Editing a nanobody against a bacterial STAS/SEC14 protein

A tyrosine on a helix, surrounded by leucines and an isoleucine, marks this site on the target, a bacterial STAS/SEC14 domain-containing protein. Every structure and binding effect here is computed by scoring predicted interfaces; nothing is measured.

Target sequence: MPISIDYDRKENVIYTKAEGVIKLDDIISYFSSAATSDLKKGYRVLADYSDAILELSNEDIYEMARRRKVMLDTDKKISIAVFCKEDLVFGLGRIYEALLDEDKYNVMIFRSQEEARKWLGV

Starting nanobody: QVQLQESGGGLVQPGGSLRLSCAASGYTNSYSADNWVRQAPGEGREWVSGIIWRDGDTYYADSVKGRFTIARDNVKNTLYLLMDSLKSDDTAVYYCARVLFFLIDFFFLIYWGQGTQVTVSS

Predicted complex (target, then binder):
Amino acid sequence: MPISIDYDRKENVIYTKAEGVIKLDDIISYFSSAATSDLKKGYRVLADYSDAILELSNEDIYEMARRRKVMLDTDKKISIAVFCKEDLVFGLGRIYEALLDEDKYNVMIFRSQEEARKWLGV
Amino acid sequence: QVQLQESGGGLVQPGGSLRLSCAASGYTNSYSADNWVRQAPGEGREWVSGIIWRDGDTYYADSVKGRFTIARDNVKNTLYLLMDSLKSDDTAVYYCARVLFFLIDFFFLIYWGQGTQVTVSS
């Protein structure tokens, strides 16, 4: 499975790791797994995307955009810590922050997993 | 189908200027950004600058802020990088890249151009 998810119910934190070639069905399965995990409001995400390669067609992009509307799930702000080592991914994180709804998301990009965990409180 | 082709690279002396162009066509949406990314020999890829499709907001890596300007001409479908006060550390292959964000867990798809060489040497 190119996307692994581990939900720590005690800490209310989702650990996500993406690696290898990722196709639309893998992303859809990830969304389905997250939706069925009984996530508590205000859950936090620690994401590691350092080894992932996305393989999506233009039609897959349209389908992903349509599914985006279904992901509204809480009235509490969601904190997302993204761990990445590469300058490319770190830089793209700044664009990602700019695109997110500040009322619903608090996002920070880190080069150190230790700092990401500290910021996220895990 | 996204198509990207860079031009305008070359040899320049320290302190000099260059303008890179990227003919950019194909799919975009509100969660797209056009970017410049560079890779020096033996180094990883470094995000340089990005411009968000929906509002034209621009972002820069700290290493180039104040020296580089990203711009997009939607009539000509052309992305530009205006580089001033060039330094030897700016020597790299420069790629334009279209990034499509999915806004969930920092997933994105990158379409790459073929790259153009910029060499800053006295």

That tyrosine is target Y96. In the starting model, the binder's phenylalanine-rich CDR3 meets it through F101, D105 and F106, and spreads toward target Y49, L56 and I61. Binder framework residues V37, R45, W47 and W112 gather around target L88, while CDR2 covers target I95, A98 and L99. Each mutant is compared with the baseline, the best design so far.

The first mutant, L103S/F107W, is about level by the score, so the baseline stays. Binder L103 rests on target L99 and L100, whereas serine touches target F31. Tryptophan keeps the contacts of F107 with target I3, Y30 and Y49, adds A18, I22 and L54, and hydrogen bonds to Y49. The edits may offset each other, or both may matter little.

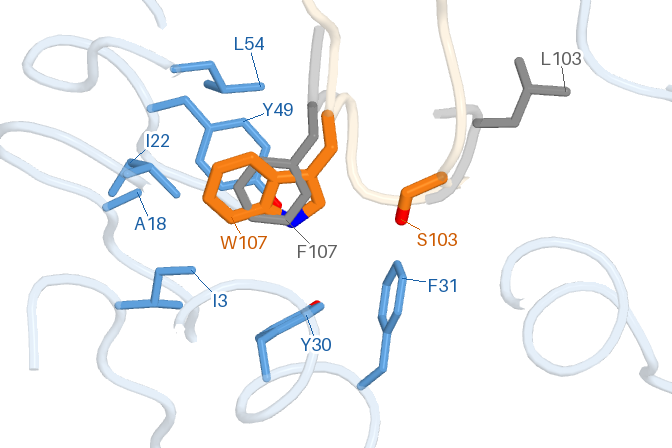
L103S/F107W, with old side chains in gray, new ones in orange, and target residues including I22, F31 and Y49 in blue. Each close-up shows one of several predicted models, with close polar atoms joined by dashes; the text follows the consensus of the predictions, so the two can differ.

Y59F/V99M/L109F is predicted to destabilize the complex greatly. In the baseline, binder Y59 lies on target I95 and A98, V99 on target L92, and L109 on target L56 and I61. The mutant has no reliable placement to inspect. Crowding by the two larger CDR3 side chains is possible, but no edit can be singled out.

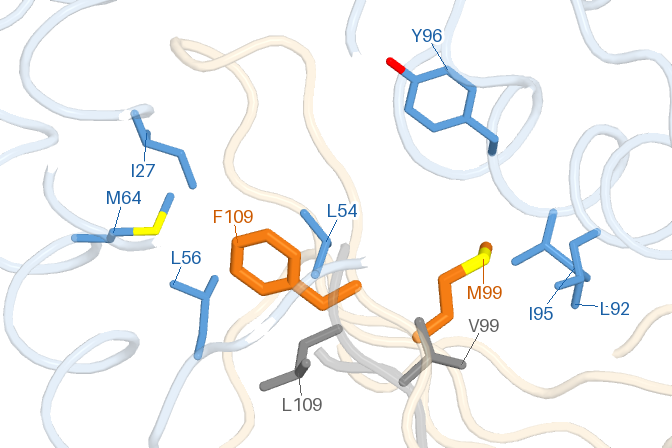
V99M/L109F near target L54, L56, L92 and I95.

D105G is predicted to boost binding and becomes the baseline. The aspartate packs against and hydrogen bonds to target Y30, with a backbone hydrogen bond to target Y96. Glycine only grazes Y96, while binder F102 gains target I27. Removing a charge from greasy surroundings may be worth more than the lost bonds, or glycine may let the loop settle more easily.

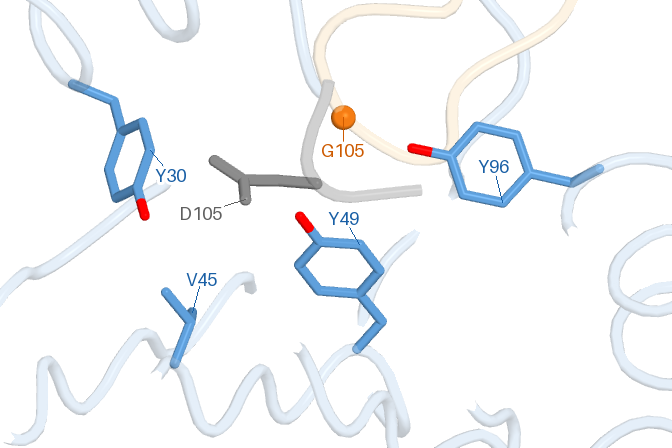
D105G beside target Y30, Y49 and Y96.

Y31N/L109K is superior by the score, and both edits carry forward. In CDR1, Y31 leans on target R68, whereas asparagine just brushes target L99. Binder L109, now against target N58 and I61, gives way to a lysine that keeps I61 and forms a salt bridge with target E55. Lysine's long chain can pack while its tip pairs with an acid, a plausible source of the gain, though the edits are not separated.

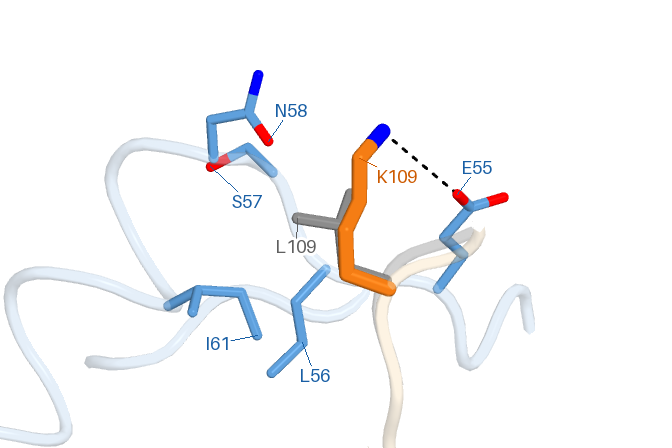
L109K with target E55, N58 and I61.

The single edit I104N is predicted to diminish binding sharply. Isoleucine sits against target F31 and M71; asparagine leaves both for target Y105. The nanobody shifts, and its framework R45 loses both packing and a backbone hydrogen bond to target L88. A small polar amide probably suits this nonpolar patch poorly, and the disturbance extends well beyond the edited loop.

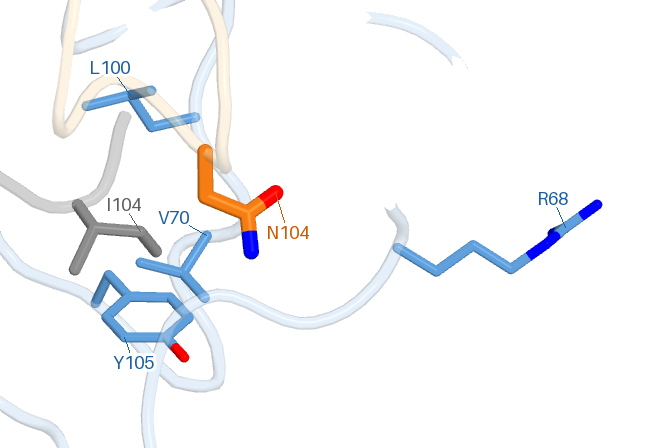
I104N near target V70, L100 and Y105, with the old binder laid onto the new pose.

By the score, G105D/F107L/K109L is far inferior. Baseline F107 now nestles among target I22, I27, Y49, L54 and L56, of which leucine keeps only Y49. Binder L109 gives up the salt bridge for contact with target L54 and L56, and D105 recovers its hydrogen bond to target Y30. Binder F106 and F108 both lose target L54, including the F108 backbone bond. Two edits reverse changes from earlier gains, so the smaller side chain at 107 is only one suspect.

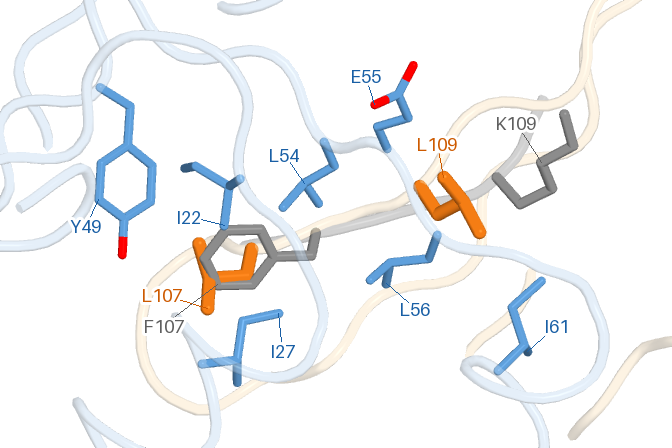
F107L/K109L among target I22, I27, Y49, L54 and E55.

F106N/F107W/Y111Q is predicted to destabilize the complex severely, and yields no trustworthy pose. Baseline F106 is enclosed by target L54, V89, L92, G93 and Y96, and binder Y111 hydrogen bonds to target N58. Tryptophan at 107 is tolerated in the first mutant, albeit in a different background. Suspicion therefore falls more on asparagine in the hydrophobic pocket, with Y111Q not excluded.

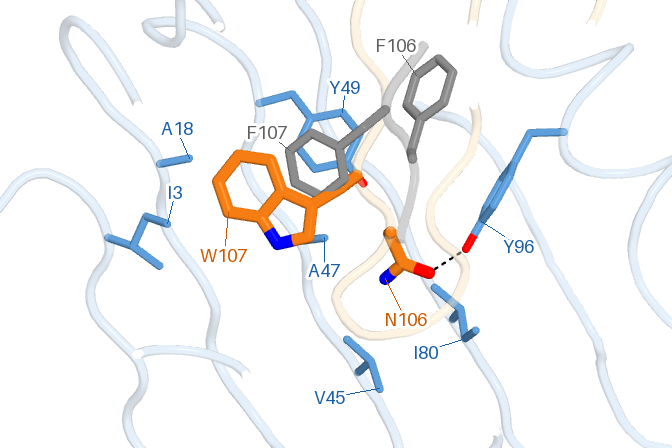
F106N/F107W near target I3, Y49, I80 and Y96.

With S30P/F107R/Y111G, predicted binding diminishes greatly. Binder S30 has only glancing contact with target L99, F107 fills its nonpolar pocket, and Y111 bonds to target N58. The mutant cannot be placed with confidence, so its contacts explain nothing. Burying arginine's charge would probably be costly, and proline and glycine could also alter the loop shapes.

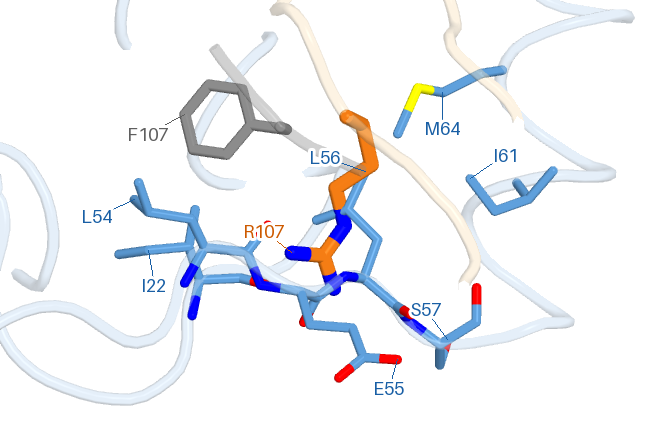
F107R near target I22, L54 and L56, with the mutant laid onto the earlier design's pose.

Y59R/F106H is much inferior by the score. Arginine keeps the contact of Y59 with target I95 but loses A98. Histidine leaves the F106 pocket around target V89, L92 and Y96 for target Y49 and I80. Binder F101 also loses target L92, and F108 its backbone bond to target L54. As with asparagine, a more polar residue at 106 seems unsuited to the pocket, although neither substitution is tested alone.

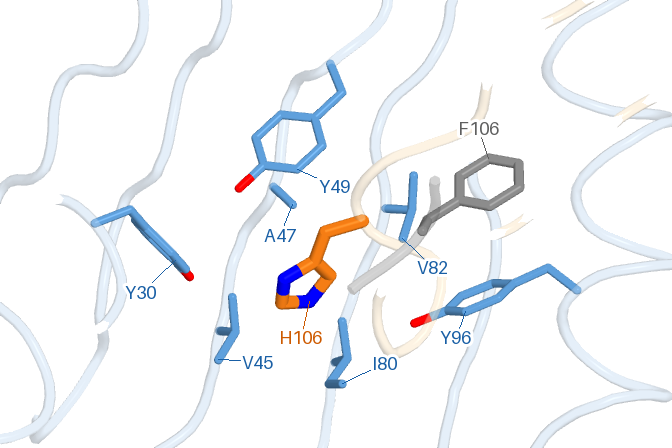
F106H with target Y49, I80, V82 and Y96.

F107L/K109L is predicted to diminish binding greatly. Again L107 reaches only target Y49, L109 cannot pair with target E55, and binder F108 loses its backbone bond to target L54. Glycine remains at binder 105, so this pair suffices for a large loss without the aspartate. An underfilled pocket and a missing salt bridge may both contribute, in unknown shares.

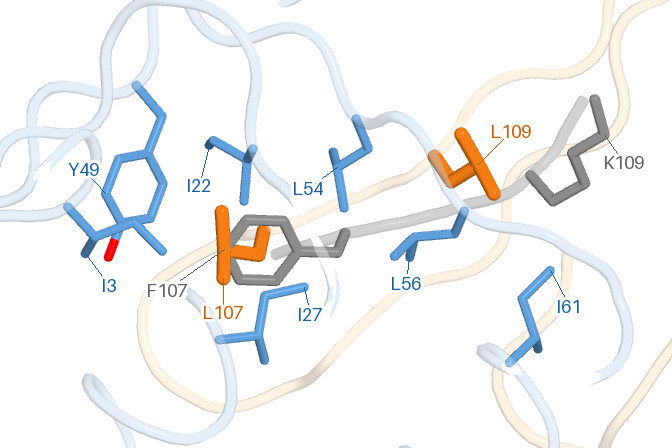
F107L/K109L beside target I27, Y49, L54, L56 and I61.

W53L/L100N/I104Y is predicted to stabilize the complex, and all three edits enter the baseline. Binder position 53 has no lasting target contact either way, and 100 goes from none to a light touch on target I61. Tyrosine at 104 keeps target F31 and exchanges M71 for M64 and V70, while binder R54 lets go of target L99. Unlike asparagine, tyrosine offers a broad nonpolar face, but the gain cannot be assigned to it alone.

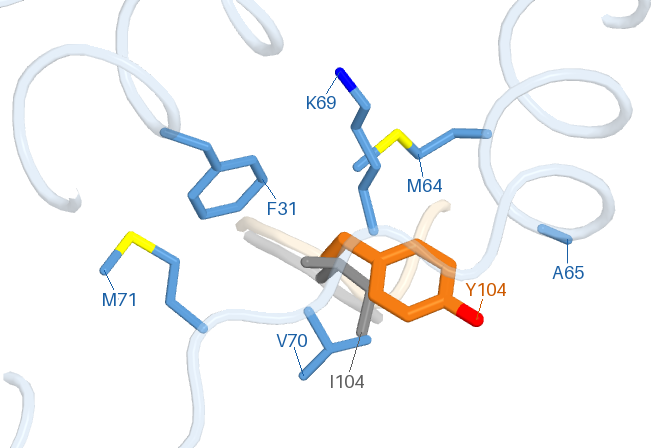
I104Y among target F31, M64, V70 and M71.

Y59A/F108L comes out far inferior by the score, with no dependable pose. In the baseline, binder Y59 touches target A98, while F108 packs against target L54 and L92 and makes backbone hydrogen bonds to target L54 and L56. Leucine could form the same backbone bonds, but the ring may help hold them in register. Trimming Y59 may also contribute.

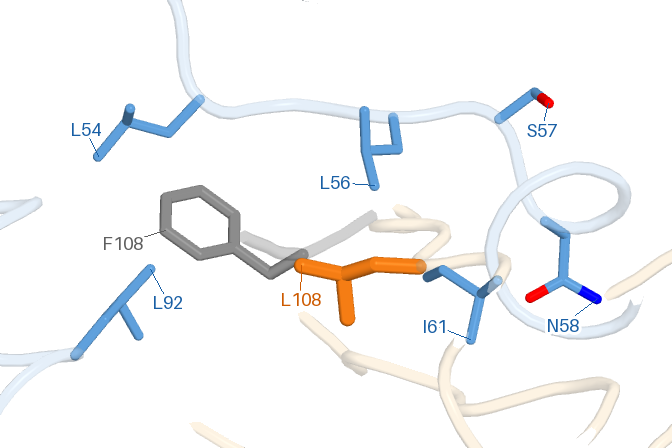
F108L near target L54, L56 and L92, with the mutant laid onto the earlier design's pose.

For A33V/F107I/F108Y, the prediction is a strongly destabilized complex. Binder A33 lies against target I95, and F107 and F108 share target L54; the mutant's placement is too uncertain to compare. Isoleucine may underfill the 107 pocket, as leucine appears to, while valine's bulk or tyrosine's hydroxyl could disturb close nonpolar packing.

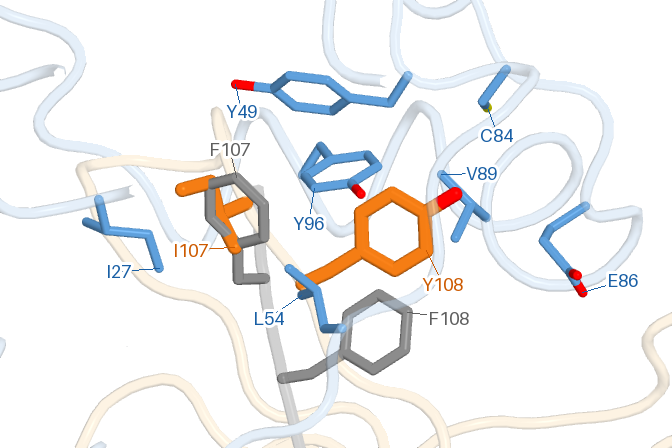
F107I/F108Y with target I27, Y49, L54 and V89.

N31Y/N100L/Y104I leaves predicted binding about unchanged and is not adopted. Binder Y31 settles onto target L99, which asparagine only skims, L100 still just grazes target I61, and I104 returns to target F31 and M71. Binder R54 gains a salt bridge with target D103, but binder D55 nears the like-charged target E102. Undoing two recently adopted edits costs little here, suggesting that isoleucine and tyrosine both serve at 104, unless Y31 compensates.

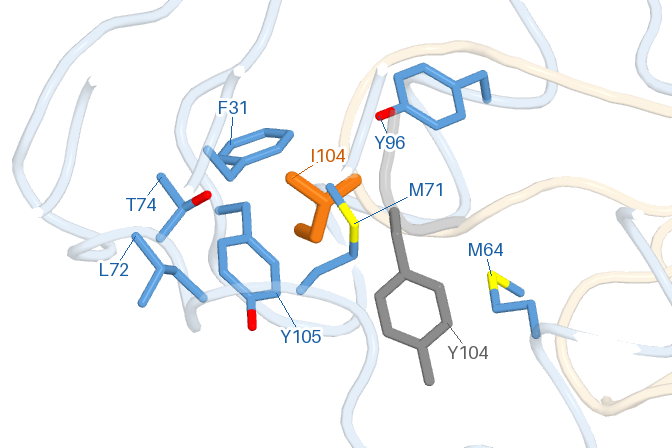
Y104I beside target F31, M64 and M71.

Y27H/I110V is inferior by the score. Binder Y27 rests on target Y62, whereas histidine finds no consistent partner. Valine keeps the packing and backbone bond of I110 with target E55 but, one carbon smaller, no longer reaches target L92. Binder E46 also approaches target D87, another acid. Any of these changes could account for the decline.

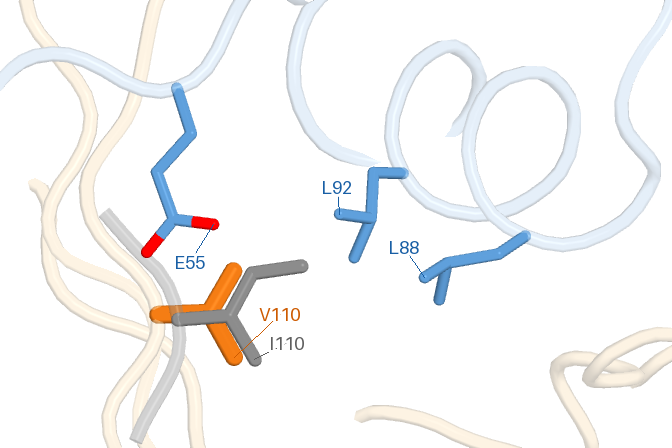
I110V with target E55, L88 and L92.

The best design overall is Y31N/W53L/L100N/I104Y/D105G/L109K. It is far superior to the start by the score, and its interface is confidently predicted.

Final nanobody: QVQLQESGGGLVQPGGSLRLSCAASGYTNSNSADNWVRQAPGEGREWVSGIILRDGDTYYADSVKGRFTIARDNVKNTLYLLMDSLKSDDTAVYYCARVNFFLYGFFFKIYWGQGTQVTVSS

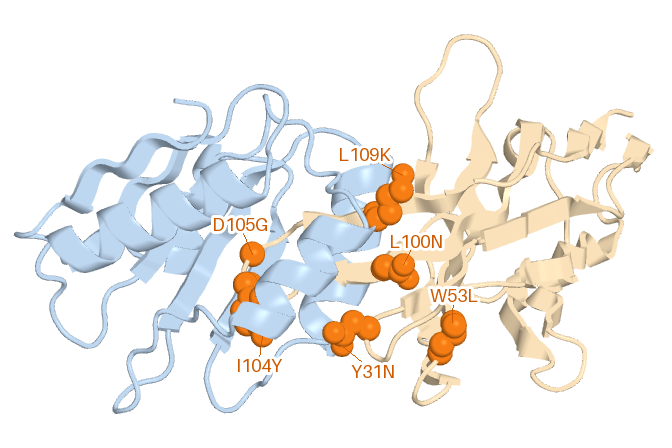
The whole final complex, with the target pale blue, the binder pale orange, and side chains that differ from the start as orange spheres.

The predictions favor a binder whose CDR3 lays hydrophobic side chains around target Y96 and into the neighboring pockets. Phenylalanines appear to form the core: binder F106 against target V89, L92 and Y96, F107 among target I22, I27 and Y49, and F108 on target L54 and L92, its backbone bonded to the target loop. Binder F101, F102 and the framework residues around target L88 also carry the modelled interface, though no edit tests them.

Around this core, the favored binder has isoleucine or tyrosine at 104 against target F31, and glycine rather than aspartate at 105. Combined edits give less certain support for lysine at 109 beside target E55, isoleucine at 110 and tyrosine at 27. The predictions argue against asparagine at 104 and, again from combined edits, against polar residues at 106, smaller or charged ones at 107, and replacing F108. Added contacts alone do not ensure better predicted binding; charge seems best placed beside an opposite charge, leaving the pockets to nonpolar side chains that fill them.